Client: The target is the probable GTP-binding protein EngB from Bacteroidota: MEIKEAEFISSITNLKDLPKKPLPEFAFIGRSNVGKSSLINMLAGRRQMAKISTKPGKTQTINHFLINKKWYLVDLPGYGYAGVSKEKRAGFGRIIEDYVKKSPELCCLFVLLDLRLPLQAIDLDFINWAGKHGIPLALIFTKADKLAVGAAQASRKKIETALLQHWHELPEGFITSSVKKKGREELLDFINSTLKSISQND
The starting nanobody is: EVQLVESGGGLVQAGGSLRLFCAASGFTFDNYSDAWLRQAPGKRREWVALIRGAGYTIYADSVKDRFTISRDNAKNTVSLQMNSLKPEDTAIYFCARWEFSSGLLWGQGTQVTVSS

Predicted structure:
């Protein structure tokens, strides 16, 4: 898929404010500092389209970007904040849980996992929660350029082995590097295949 | 591998009712979401009703309080009860399933025609 246009549409804190034009949505989530903003900017081919903006205690927002006037790239707030109040520790944050469960246009939820770290308990809890709800997931293994090739493969294998203790099969997985633009075309091809499936079932 | 087959479409008078069925065949290991979508002639496919793996349901505003999605896990079926039908409900109706490991799956569609 070639990205010809990418337009910021909205930043919302309430699902009632979702864009009125119902288009397919592809959402991105992970722990703070997992490299989500860099990945989004790499995919869109635009600098500074998404900012690294997460600070503990800030209002969490959902950001919609219209891609080629045909689909939304959705930037979800991160889960697992340190310093979040007791009310906000009802899982992953109310806005995240409500979006994921209540957004009918969500075609895939991409969960970003940093290859430099083992699978964290909050990542596992989120993936298990989303799987329980039947959410279409894919995994993005970020920051591959920070590791030697063998170490990156070993880290992915450790993460996958941990997930397979809870699941019969794993969702689709993508190795990425925003610095080297690795995995960009594979991700865009996956999104395009899903979009074509939706339109070709006429 | 899961396959989806819709049935129950047909011609109905405005104000009438239909019940659509989606039979899922094959085996799945994980929880899934099921949905009904529809496509009117010359229009894009639009979402109608969704049921998540834990049973949470969502309806498009245009069908809320008239349509009911339900799932029978024992029979591996999804149904859409459509009441108080309007001519604007005329469309091909598709069932879809989002699976954790298999992604998005589609049925072939069933025609619903509502005459005025």
């Amino acid at each position: 898929m070639e990205i010809k246009e990418a337009e910021f549409i909205s930043s919302i804190t309430n699902l009632k404010d979702l864009p009125k034009k119902p288009l397919p949505e592809f959402a991105f989530i992970g722990r703070s500092n997992v490299g989500k903003s860099s990945l989004i900017n790499m995919l869109a081919g635009r600098r500074q389209m998404a900012k690294i903006s997460t600070k503990p205690g800030k209002t969490q927002t959902i950001n919609h970007f219209l891609i080629n006037k045909k689909w939304y790239l959705v930037d979800l707030p991160g889960y697992g904040y340190a310093g979040v109040s007791k009310e906000k520790r009802a899982g992953f944050g109310r806005i995240i849980e409500d979006y994921v469960k209540k957004s009918p246009e969500l075609c895939c939820l991409f969960v970003l996992l940093d290859l430099r770290l083992p699978l964290q308990a909050i990542d596992l809890d989120f993936i298990n929660w989303a799987g329980k709800h039947g959410i279409p997931l894919a995994l993005i293994f970020t920051k591959a350029d920070k590791l030697a090739v063998g170490a990156a493969q070993a880290s992915r294998k450790k993460i996958e082995t941990a997930l397979l203790q809870h699941w019969h099969e794993l969702p689709e997985g993508f190795i990425t590097s925003s610095v080297k633009k690795k995995g960009r075309e594979e991700l865009l091809d996956f999104i395009n295949s899903t979009l074509k499936s939706i339109s070709q079932n006429d | 591998e899961v396959q989806l087959v819709e049935s129950g479409g047909g011609l109905v008078q405005a104000g009438g009712s239909l019940r659509l069925f989606c039979a899922a065949s094959g085996f799945t290991f994980d929880n899934y979401s099921d949905a009904w979508l529809r496509q009117a002639p010359g229009k894009r496919r639009e979402w109608v009703a969704l049921i998540r793996g834990a049973g949470y349901t969502i309806y498009a505003d245009s069908v809320k309080d008239r349509f009911t999605i339900s799932r029978d896990n024992a029979k591996n079926t999804v149904s859409l009860q459509m009441n108080s039908l309007k001519p604007e409900d005329t469309a091909i109706y598709f069932c879809a399933r989002w699976e954790f490991s298999s992604g998005l799956l589609w049925g072939q569609g069933t025609q619903v025609t509502v005459s005025s």

Consultant: The structures and outcomes here are computed predictions rather than measurements, and real binding may differ.

Client: Numbering each chain sequentially, what does L to Y at position 104 in the binder's CDR3 do?

Consultant: The design ranks higher and becomes the incumbent. Leucine rested against target I198, while tyrosine lies against C107, P136 and T194 and hydrogen-bonds to the C107 backbone. A ring with a polar tip seems to suit this mix of nonpolar surface and accessible backbone.

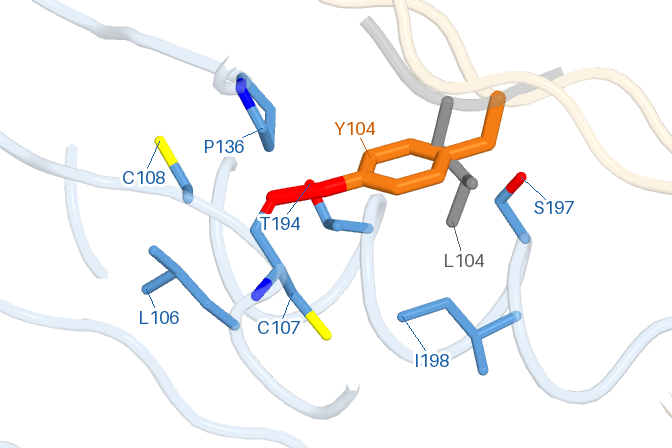
L to Y at position 104 near target C107, P136, T194 and I198, with the old side chain gray, the new one orange and target residues blue. Each close-up shows one of several predicted models, with close polar atoms joined by dashes; a bond that most other predictions lack is treated as absent in the text.

Client: What about S to L at position 33, in CDR1?

Consultant: It ranks far lower. Serine hydrogen-bonds to the backbone of target H133 and G134. Leucine touches P136 but has no hydroxyl to make those bonds, a likely cost. Binder N31 and W106 also lose hydrogen bonds.

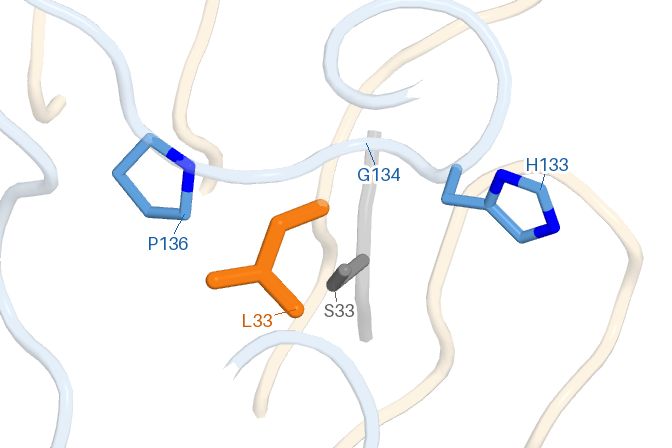
S to L at position 33, with target H133, G134 and P136.

Client: And S to A at position 102 with G to K at position 103, both in CDR3?

Consultant: This pair ranks higher and is carried forward. Neither old residue had a steady contact. Alanine now sits against target C108 and P136, while lysine only grazes E172. Binder W98 gains a hydrogen bond to the target's G134 backbone, though N31 and S101 lose theirs. The added nonpolar contact may help, but neither substitution is tested alone.

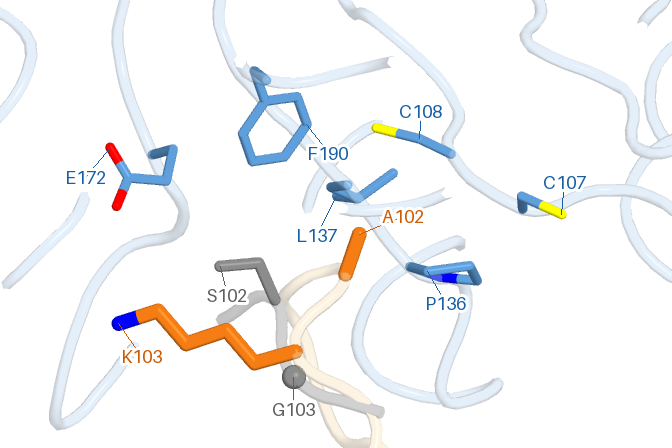
S to A at position 102 and G to K at position 103, with target C108, P136 and E172.

Client: Next, S to N at position 33 with W to Q at position 98 in CDR3?

Consultant: The result ranks far lower, with no reliable placement on the target. In the incumbent, both residues hydrogen-bond to target G134, and the tryptophan covers P136. Disturbing both may undo that grip, though there are no trustworthy new contacts to check.

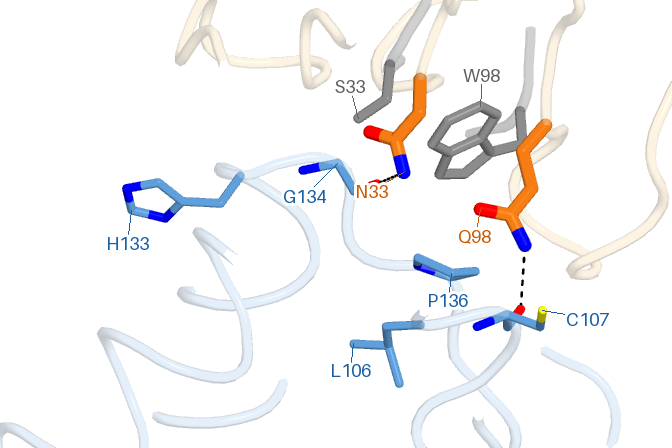
S to N at position 33 and W to Q at position 98, with target H133, G134 and P136.

Client: How does R to W at position 52 in CDR2 fare, alongside A to L at position 102?

Consultant: Far lower, and the model cannot settle on a complex. Arginine bonded to the backbone of target V100, K101 and S103, and alanine fitted against C108 and P136. Either bulky replacement could be crowding its site.

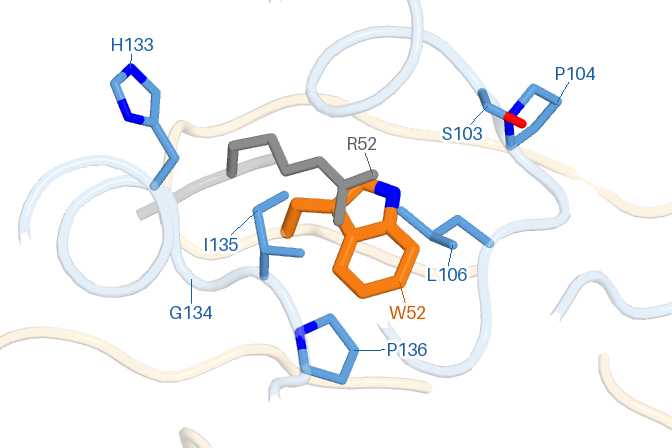
R to W at position 52, with target S103, P104 and I135.

Client: Does L to Y at position 50, in CDR2, change anything?

Consultant: It ranks lower. Both side chains contact target P104, but with tyrosine, binder R52 loses its bonds to target K101 and S103, and binder S33 its bond to H133. The ring may displace its neighbours.

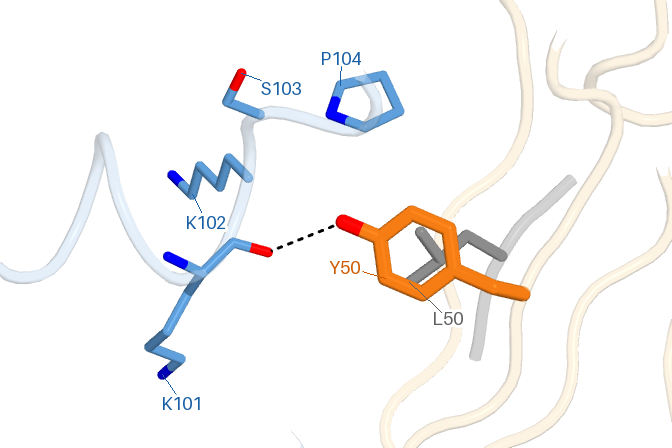
L to Y at position 50, with target K101, S103 and P104.

Client: And N to V at position 31, in CDR1?

Consultant: The ranking is about level, so the incumbent stays. Valine leans on target K132 as asparagine did, suggesting that this contact needs no amide. Elsewhere, binder R45 picks up target Q200, while F29 leaves target H168.

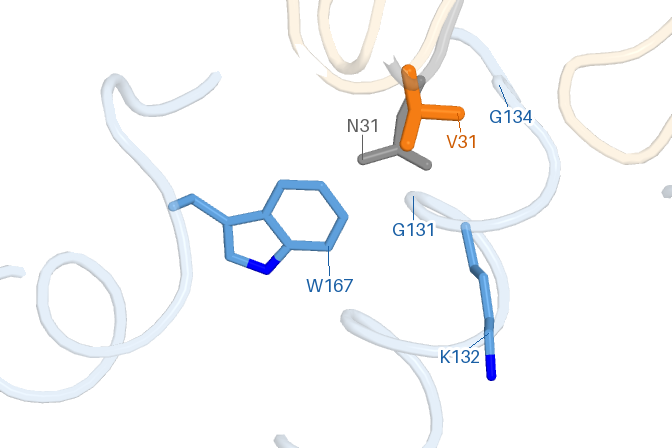
N to V at position 31, with target K132 and W167.

Client: What happens with E to G at position 99, in CDR3?

Consultant: That ranks higher and gives a new incumbent. The glutamate sat close to target E169, negative charge beside negative charge. Glycine only brushes target G134, I135 and P136, so relief of repulsion is the likely benefit. Binder D30 also gains a hydrogen bond to target H168.

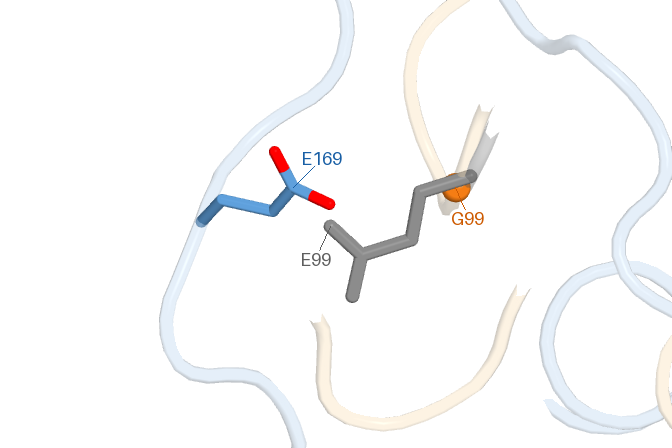
E to G at position 99, with target E169.

Client: And S to A at position 101, in the same loop?

Consultant: The rank hardly moves, and serine stays. It only skimmed the target around L170 to E172. Alanine contacts E169, but binder A102 loses its contacts with target C108 and L137, perhaps cancelling the gain.

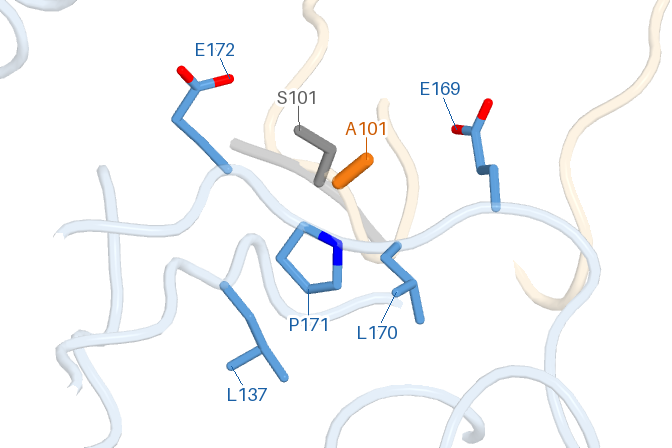
S to A at position 101, with target L137, E169 and P171.

Client: What of R to K at position 52 with F to L at position 100 in CDR3?

Consultant: They rank about the same as the incumbent, which is kept. Lysine gives up arginine's backbone bonds and rests on target G134. Leucine keeps phenylalanine's backbone bond to L137 and its packing with L137, W167, E169 and P171, but loses I127, G131 and L170. New hydrogen bonds from binder N31 and S101 may compensate.

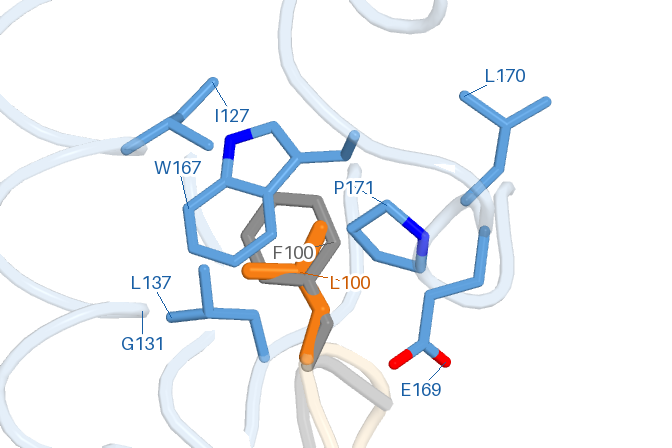
F to L at position 100, with target I127, L137, W167 and P171.

Client: Then S to D at position 33 with F to V at position 100?

Consultant: This round ranks far lower and yields no dependable binding geometry. Aspartate cannot donate hydrogen bonds as serine does near target H133 and G134, and valine may be too short for phenylalanine's pocket at L137 and W167. Either could be responsible.

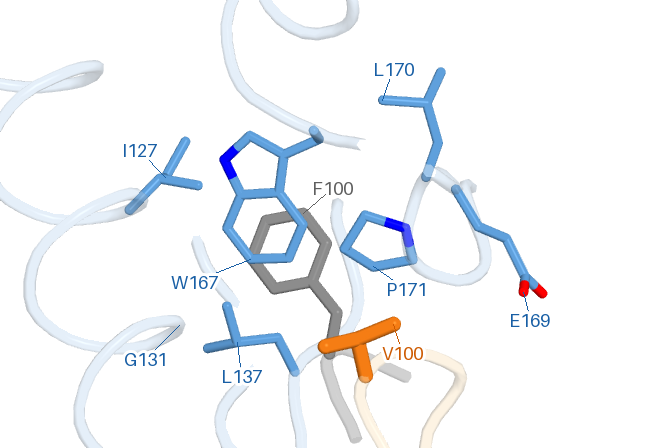
F to V at position 100, with target L137, W167 and P171.

Client: How about F to R at position 100 with S to Q at position 101?

Consultant: The pair ranks lower. Arginine keeps the backbone bond to target L137, but its packing shrinks to G131 and W167. Glutamine goes beyond serine's light touch, bonding to the E169 backbone and contacting P171. A charge in a largely nonpolar pocket is a plausible but unproven cause.

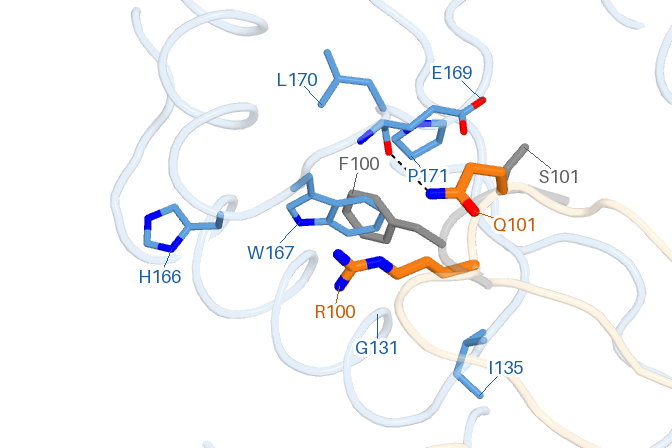
F to R at position 100 and S to Q at position 101, with target G131, W167, E169 and P171.

Client: And N to D at position 31 with G to H at position 53 in CDR2?

Consultant: Together they rank lower. Asparagine lay against target K132 and W167, whereas aspartate hardly reaches W167. Histidine trades glycine's backbone bond with H133 for a bond to the K132 backbone, and binder S33 also lets go of H133. The hold on this stretch may be loosened.

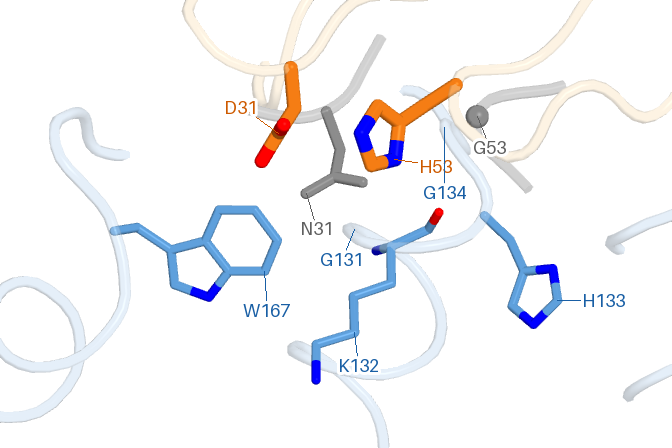
N to D at position 31 and G to H at position 53, with target K132, H133 and W167.

Client: What does S to Y at position 33 do?

Consultant: It ranks far lower. Tyrosine touches target G134 and bonds to the G131 backbone, but serine's bonds to H133 and G134 vanish, as does binder G53's bond to H133. The site appears to want a hydroxyl on a short side chain.

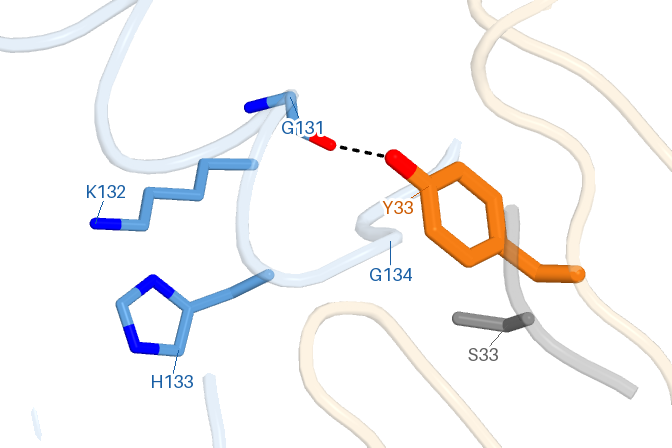
S to Y at position 33, with target G131, H133 and G134.

Client: And G to P at position 53 with S to T at position 101?

Consultant: This combination ranks higher and takes over as the incumbent. Proline replaces glycine's backbone bond with packing against target H133 and G134, and threonine settles against E169 and P171, where serine made little contact. Binder D30 loses target H168. Compact added surface may help at either position, and the credit cannot be divided.

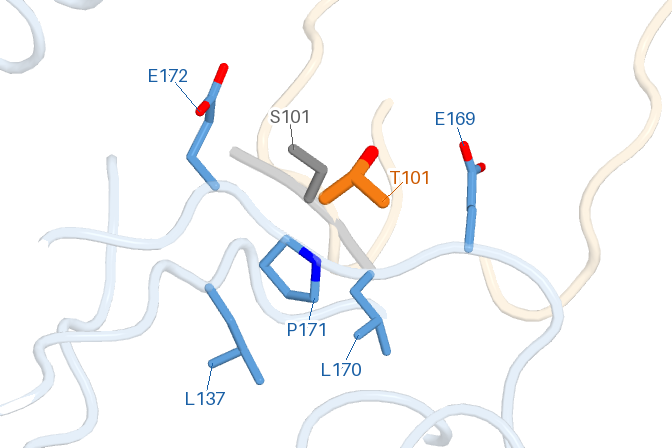
S to T at position 101, with target E169 and P171.

Client: Which design is best overall?

Consultant: That incumbent, which ranks far higher than the start and has a confidently predicted interface. It carries P53, G99, T101, A102, K103 and Y104: EVQLVESGGGLVQAGGSLRLFCAASGFTFDNYSDAWLRQAPGKRREWVALIRPAGYTIYADSVKDRFTISRDNAKNTVSLQMNSLKPEDTAIYFCARWGFTAKYLWGQGTQVTVSS

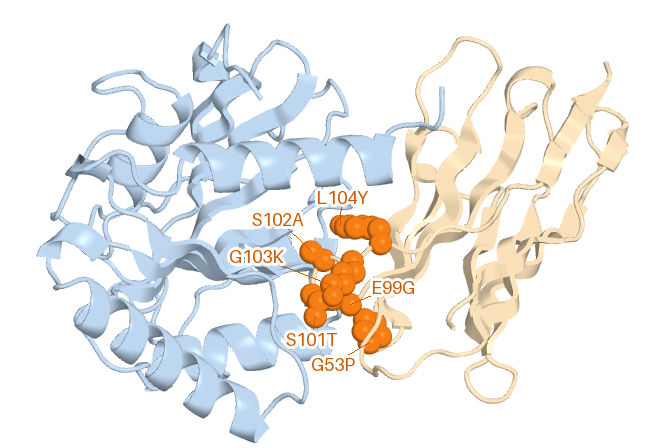
The final complex, with the target pale blue, the binder pale orange and side chains that differ from the start as orange spheres.

Client: So what does this target want from a binder?

Consultant: The predictions favor small serine at binder position 33, bonding to the target's G134 backbone, with W98 bonding there too and covering P136. Position 100 suits a sizeable hydrophobic residue against target L137, W167 and P171: phenylalanine, or perhaps leucine. Position 104 favors tyrosine reaching target C107. Compact residues fit at 53, 101 and 102, though that evidence comes mostly from paired substitutions. Binder R52 bonds to the backbone of target V100 and K101, but lysine may serve.

The predictions argue against a negative charge at binder position 99 near target E169, larger side chains at 33 and tyrosine at 50. Less certainly, they disfavor valine or arginine at 100 and added bulk at 52 or 102.